# Side-chain preferences of a minibinder against a ThuA-like protein

A loop histidine, accompanied by several aromatic side chains, marked the binding site on the target, a bacterial ThuA-like domain-containing protein. All structures and binding effects described here were computed rather than measured.

Target sequence: MKNTINALLVTKGHAFQEIPFFSMIDDLGTWDDEVTINWKHVKHPKALAAFEPARTDDYDVVVFYDMPGVVFTNNPAQPFQHAEPPAEFKKNFMDLVDKGKGMVFIHHAIGGWPTWKEYTELIGGKFQFMPGEVGGKNYPGSGYRFYEPQTISVLDTSHPIVEGLGTAFKMRDEVYLYPVLEDDVVPLLRSDFNFVSENFANGGLGFKEHPKGSDLIAWVRASGKSPIAYLQPGHGPQIYSDNNYKRLIVNAIKWANSEEAYAWAEEWVSARAVVQ

Starting minibinder, 75 residues: QNDDSLDDFFSEDELKEFDDNELLGLMYELLGMIAFHSRRLAKGDEKSKGRVKALTRLYMMTRSVYEARQKEKQQ

Predicted structure:
Amino acid sequence: MKNTINALLVTKGHAFQEIPFFSMIDDLGTWDDEVTINWKHVKHPKALAAFEPARTDDYDVVVFYDMPGVVFTNNPAQPFQHAEPPAEFKKNFMDLVDKGKGMVFIHHAIGGWPTWKEYTELIGGKFQFMPGEVGGKNYPGSGYRFYEPQTISVLDTSHPIVEGLGTAFKMRDEVYLYPVLEDDVVPLLRSDFNFVSENFANGGLGFKEHPKGSDLIAWVRASGKSPIAYLQPGHGPQIYSDNNYKRLIVNAIKWANSEEAYAWAEEWVSARAVVQ
Amino acid sequence: QNDDSLDDFFSEDELKEFDDNELLGLMYELLGMIAFHSRRLAKGDEKSKGRVKALTRLYMMTRSVYEARQKEKQQ
């Protein structure tokens, strides 16, 4: 008999190929030998209601595949604007983090809520369309390029998230040129792509001036009592059908809902508070 | 064109399901990708020809969906 994990999936804010994505999501529900994942899907703008205190006991883990708070315009001179998260949502979200709800952020979710510093710090990095400060340093807009072949190195082969991936594997997916708070994360995966701005096709304002970026594409950290994972891969259908990617997602969900991760999160946060 | 990552990209029906913000974001992304691969083609990277063609087709279809929706709002 498999254990059931109730996962809240949050989407909208960035276009994606929905039919193949949700085909993968449905498949993941029974894909693993040890768990069944029972999905509940919420979409912006109504997704914020799922964070109200009366509703947070309905799920075990949150999986973010959304990008709220970025407004694209039909004005080439000012192509981006930001929308602030509502104050009640910010409070409810941080209360959930303090109570230890596990969270998995996928791909474009790292571009969400760009005006909310604590959201960036919680994930451990930022994709930004407008220049801004990350970790006390100013960066231009971030860069991207679709569907690049990569060899991925597994940095901590004993971590539950990377179980079954071996020491390296190949994938083809979108790459980001973006700031990562590397001193504040535990890295799990690195890409062999050359993260210099010349290799990026487009991005936010000023991305061509972006310094050489991080090669980290998966990591964990903790905030409050929450274990948190970020998985950079996830742009489109060829990665949705990849068995290593499916393994990575399911492993991250299992880890984020595990007693091991909860205990680690409290210890990790406590150890960092002593150093600070 | 076999190495074109856009072979299974968005259909017109899928584009019609996106809101205005998502359509504008996609158009921004595609214009940048078109410009990048056009520069590579101009420098002799012939693999970029298929990519420019596929990206341009998707951009034009995305723009058509967006513009049709704006016209409907004016009626």

That histidine, target H14, met binder E22 and E29. Both lay in helix 3, which supplied most of the interface, while helix 1 and the following loop reached target Y147 and A15 to E18. Each step mutated the running best, initially the starting design.

## 1. E22Y and G25Y

Following E22Y and G25Y, the binder was predicted to bind more weakly. In helix 3, Y22 kept the hydrogen bond to the target's G13 backbone but gave up the salt bridge to K12. Y25 reached target F72 and F129 and hydrogen-bonded to H14, which lost its bond to binder E29. The added packing apparently did not repay these polar losses.

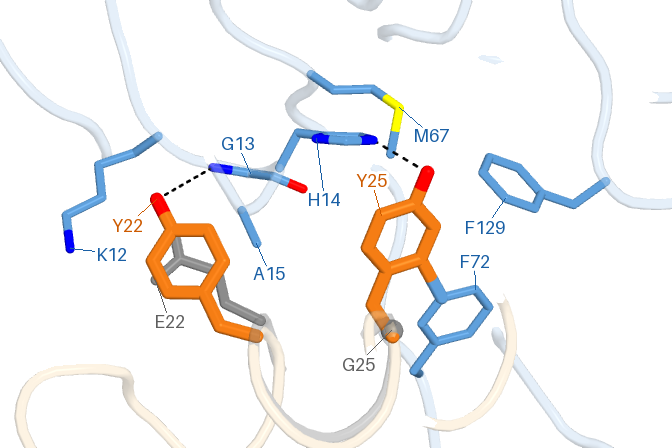
E22Y and G25Y near target K12, H14 and F72, with old side chains gray, new ones orange and target residues blue. In every panel, a dashed line is a polar contact in that particular model; some don't hold up in repeat predictions, and the text doesn't count them.

## 2. D3P and G25Y

Relative to the running best, D3P with G25Y sharply lowered the computed affinity. Proline removed the salt bridge from helix 1 to target R172. Y25 again replaced binder E29 as the partner of target H14, suggesting that the two side chains competed for the histidine.

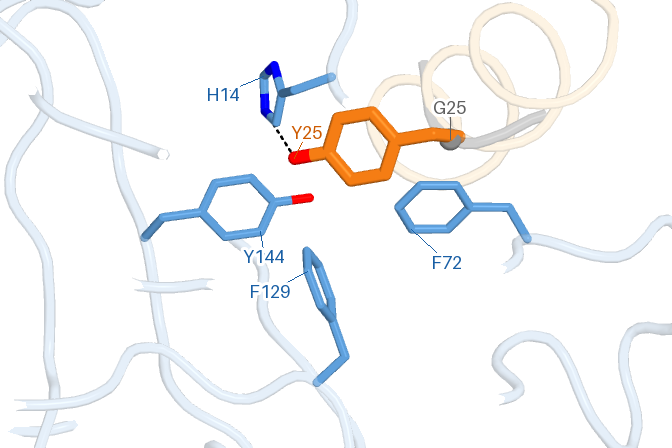
G25Y beside target H14, F72, F129 and Y144.

## 3. Y28G and F36A

The binder was changed by Y28G and F36A, and severe impairment of binding was predicted. These helix 3 rings had rested against the target, Y28 on P79 and F80, and F36 on R145 and A201. The variant could not be placed reliably, perhaps because packing surface was lost and glycine loosened the helix.

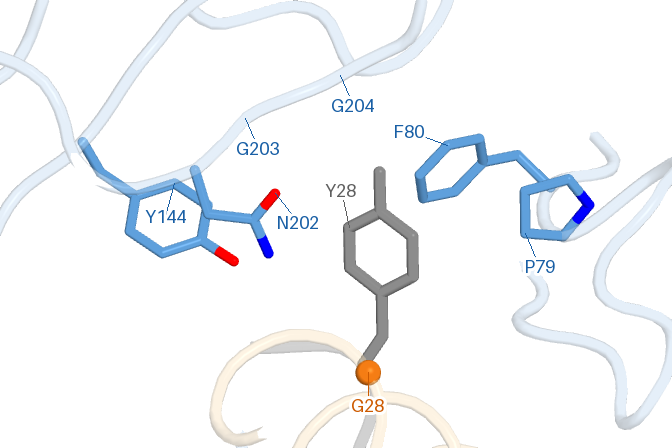
Y28G overlaid on the earlier pose, near target P79, F80 and G203.

## 4. D3W and N21I

The D3W and N21I variant was judged far worse in modelled binding, and its position was uncertain. D3 had paired with target R172, while N21, early in helix 3, had hydrogen-bonded to the backbone of target V70 and F72. Neither hydrophobic replacement could reproduce that chemistry.

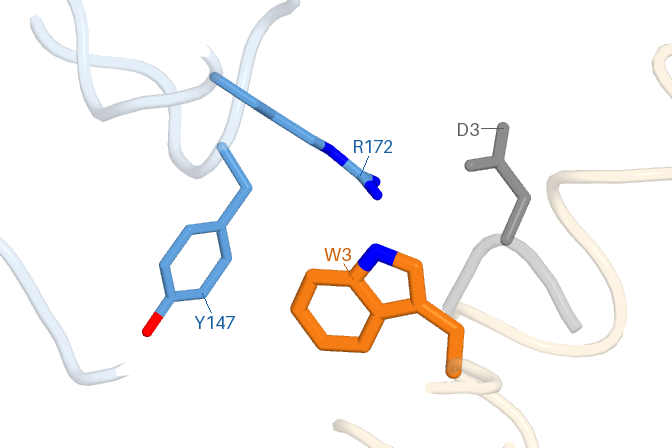
D3W overlaid on the earlier pose, near target Y147 and R172.

## 5. Y28I and F36I

Introducing Y28I and F36I greatly decreased the predicted affinity, and no dependable arrangement emerged. Hydrophobicity alone seemed insufficient at one or both positions: branched isoleucine lacks the reach and flat face that Y28 had offered target F80.

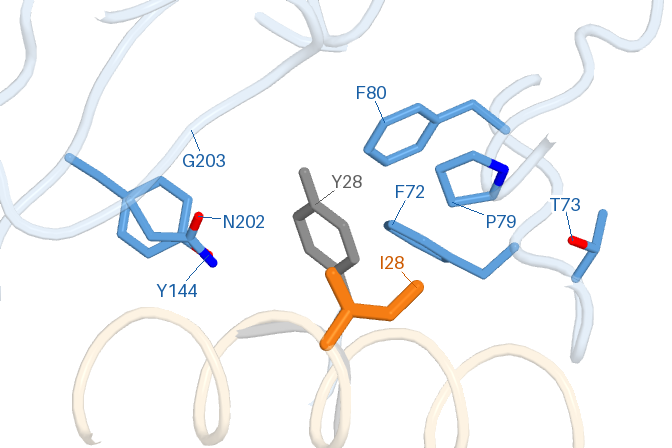
Y28I overlaid on the earlier pose, near target F72, P79 and F80.

## 6. S5Y and E29F

The model indicated that S5Y with E29F greatly weakened the interface, leaving its geometry unresolved. S5, in helix 1, had touched target Y147, and E29 had engaged H14 and Y144. Phenylalanine could not keep the hydrogen bond to the histidine, a plausible cost, although the bulk of Y5 may also have mattered.

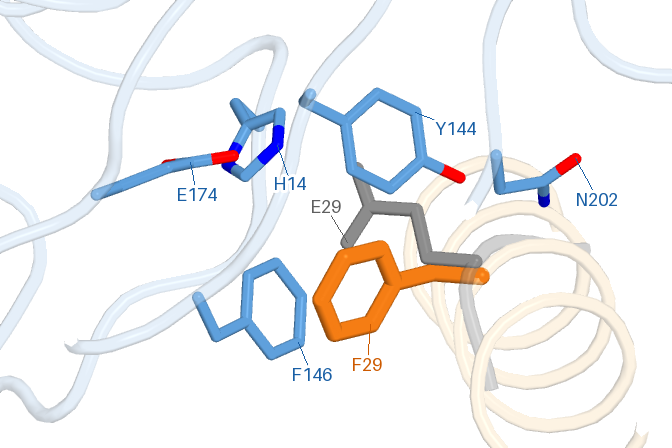
E29F overlaid on the earlier pose, near target H14, Y144 and F146.

## 7. D19E and F36W

Following D19E and F36W, the binder was expected to bind much more weakly. Loop residue D19 had grazed target K12, and F36 had covered R145 and A201, but neither replacement held a lasting contact. The binder shifted and E29 left target Y144, possibly because tryptophan was too large for its site.

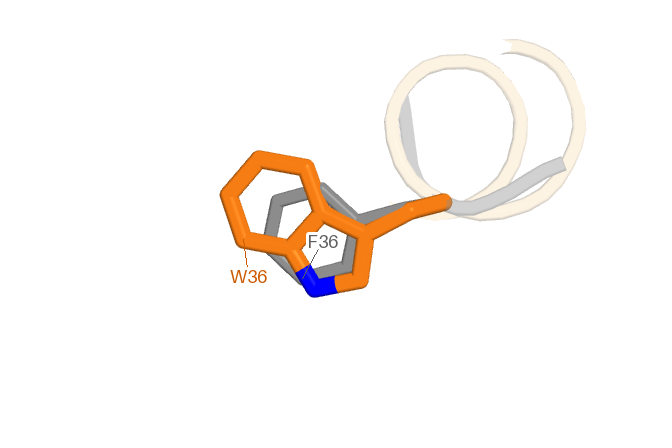
F36W, with the old binder overlaid on the new pose and no target residue near enough to draw.

## 8. F18W and E22W

With F18W and E22W, computed affinity fell far below that of the running best, and no trustworthy placement was found. Loop residue F18 had lain against target A15 and E18, and E22 against K12 to H14. Two tryptophans may have crowded this stretch while removing the charge that paired with K12.

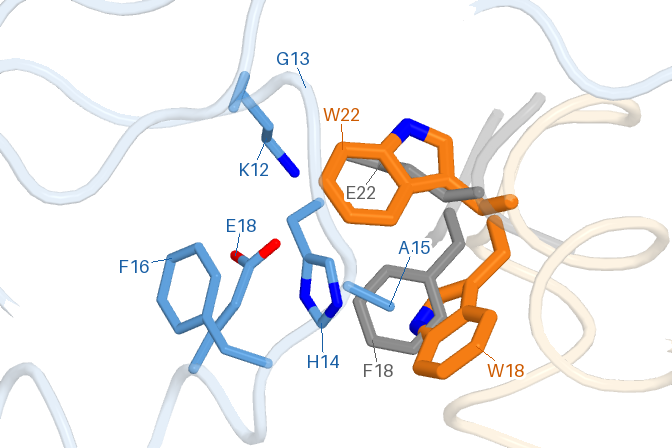
F18W and E22W near target K12, H14, A15 and E18.

## 9. D7Y and F36E

The binder was changed by D7Y and F36E, and enhanced binding was predicted. In helix 1, Y7 brushed target F146 and H235, where D7 had made no lasting contact. E36 still touched target A201 and added a hydrogen bond to N202, while binder L6 settled against Y147. An acid plausibly suited the surroundings of target R145, though neither mutation was tested alone. Both were carried forward.

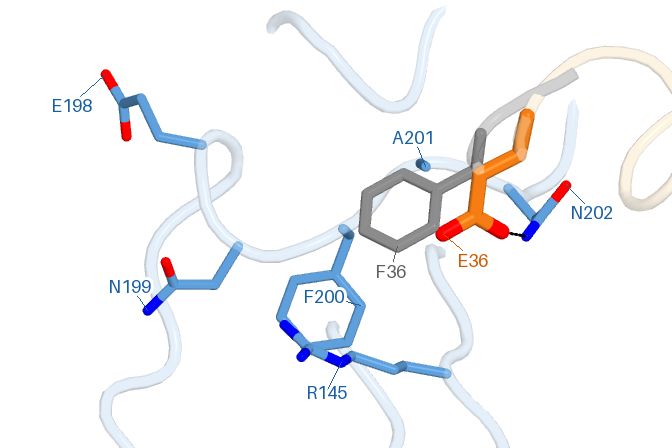
F36E among target R145, A201 and N202.

## 10. E22K and M33R

Against the new running best, the E22K and M33R variant was judged far worse in predicted binding and had no reliable orientation. Lysine reversed the charge facing target K12, and arginine put a charge where M33, in helix 3, had met target F146. Either mismatch could have been responsible.

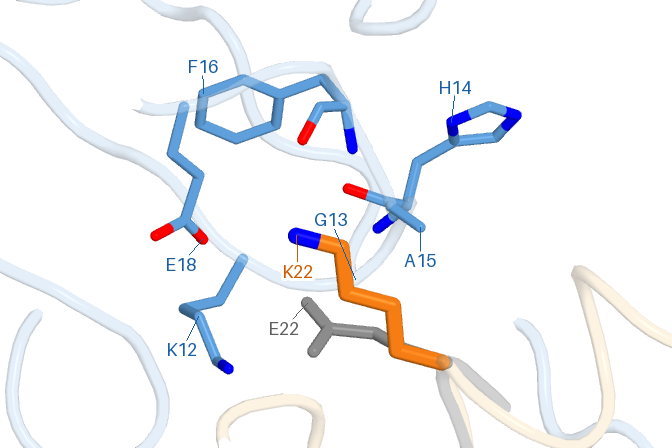
E22K overlaid on the earlier pose, near target K12, G13 and H14.

## 11. F18V and D19W

Introducing F18V and D19W into the binder's loop greatly decreased its computed affinity and left its placement in doubt. In the running best, F18 touched target A15 and D19 formed a salt bridge with K12. Valine offered less reach, and tryptophan exchanged the charge for bulk.

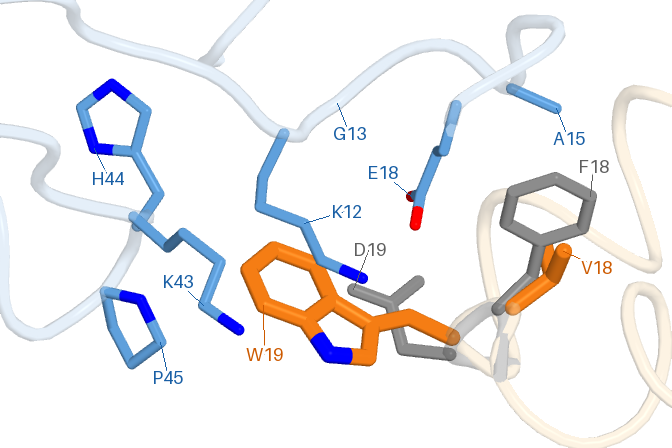
F18V and D19W overlaid on the earlier pose, near target K12, A15 and E18.

## 12. F9M and Y28F

According to the model, F9M with Y28F strengthened the interface. Loop residue M9 kept the backbone hydrogen bond to target Q17 and also reached F146. F28 lost tyrosine's hydrogen bond to target G203 and its contact with P79, but nestled against F72, F80 and G203. Better nonpolar fit at one or both sites probably outweighed the losses, which included the bond from E36 to target N202. Both mutations were carried forward.

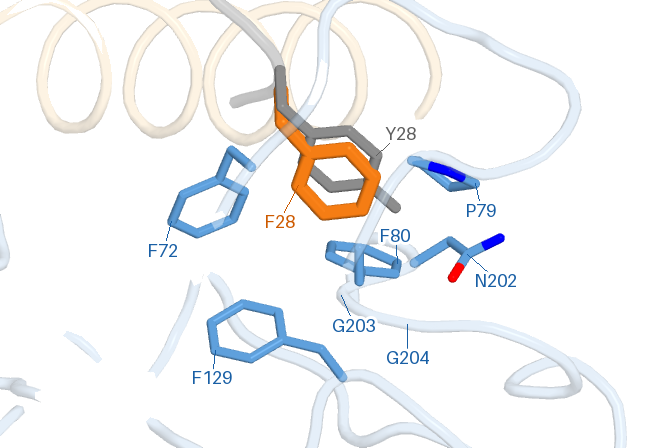
Y28F among target F72, F80 and G203.

## 13. M9N and F28E

Following M9N and F28E, the binder was predicted to bind more weakly. N9 retained only the backbone bond to target Q17, and E28 merely skimmed F80 and Y144. The binder moved, gaining hydrogen bonds from D8 to target Y147 and H235 but losing the salt bridge from D3 to R172. Polar side chains seemed poorly matched to these aromatic patches.

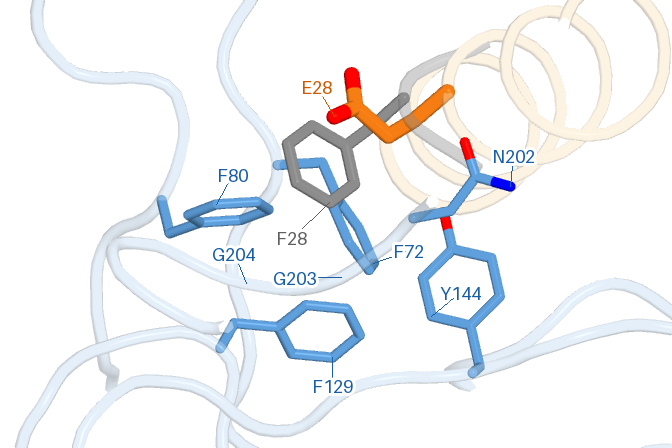
F28E near target F72, F80 and Y144.

## 14. F10Y and G25L

Relative to the running best, F10Y with G25L neither clearly raised nor lowered the computed affinity. Loop residue Y10 kept its packing and added a hydrogen bond to the target's F16 backbone. Where glycine had scarcely reached target F72, L25 contacted F72, F80 and F129, and unlike tyrosine it spared the bond from E29 to H14. Binder L24 lost target T73, but the contacts did not clearly explain the lack of gain. The pair was not retained.

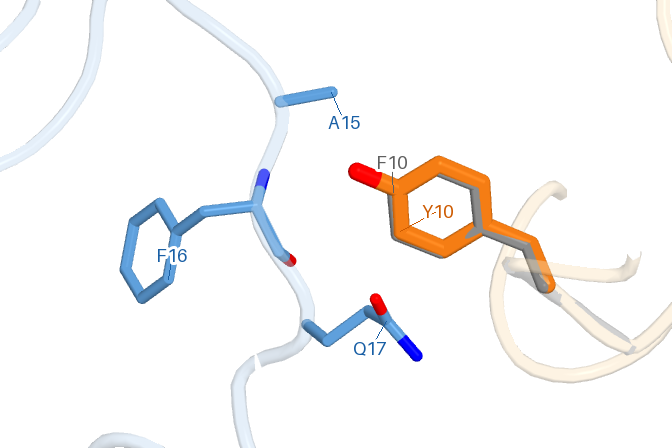
F10Y beside target A15, F16 and Q17.

## 15. F18V and Y66F

The binder was changed by F18V and Y66F, with essentially no net effect on predicted binding. V18 only grazed target A15, while F66, in helix 4, touched target N74 as tyrosine had. This tolerance of valine pointed to D19W as the likelier cause in step 11, although the backgrounds differed. The running best stood.

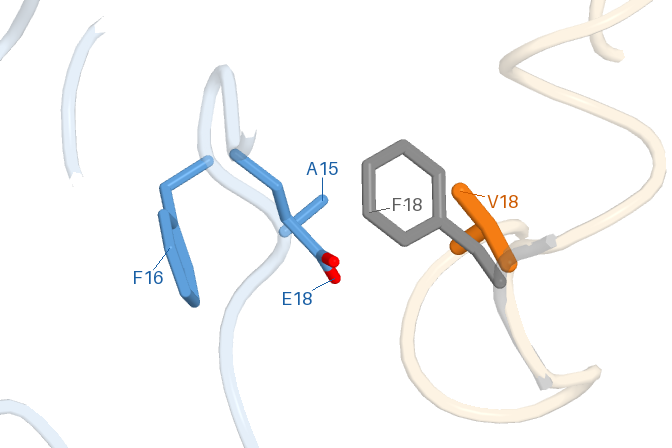
F18V near target A15, F16 and E18.

## The best design and the target's preferences

The best design came from step 12. It carried D7Y, F9M, Y28F and F36E, and was predicted to bind far better than the start, with a confidently modelled interface.

Final sequence: QNDDSLYDMFSEDELKEFDDNELLGLMFELLGMIAEHSRRLAKGDEKSKGRVKALTRLYMMTRSVYEARQKEKQQ

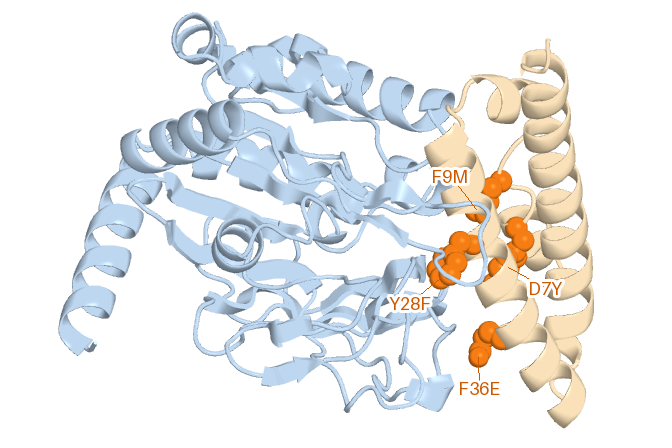
The final complex, with the target pale blue, the binder pale orange and side chains differing from the start as orange spheres.

The predictions favored polar anchors along helix 3: an amide at binder position 21 for the backbone of target V70 and F72, and acids at 22 for K12, at 29 for H14 and at 36 for R145, with which E36 formed a salt bridge in the final complex. In helix 1, an acid at 3 suited target R172.

Around these anchors they favored nonpolar packing: phenylalanine at 28 against target F72 and F80, leucine at 24 against F72, methionines at 9 and 33 against F146, L6 and Y7 against Y147, and a ring at 10 against A15 to Q17. Positions 18 and 66 tolerated valine and phenylalanine, respectively.

Because mutations came in pairs, individual roles remained inferences. With that caveat, the predictions disfavored removing the anchors, a nonaromatic residue at 28, tyrosine at 25, positive charge at 22 or 33, and tryptophan near target K12 or at binder position 36.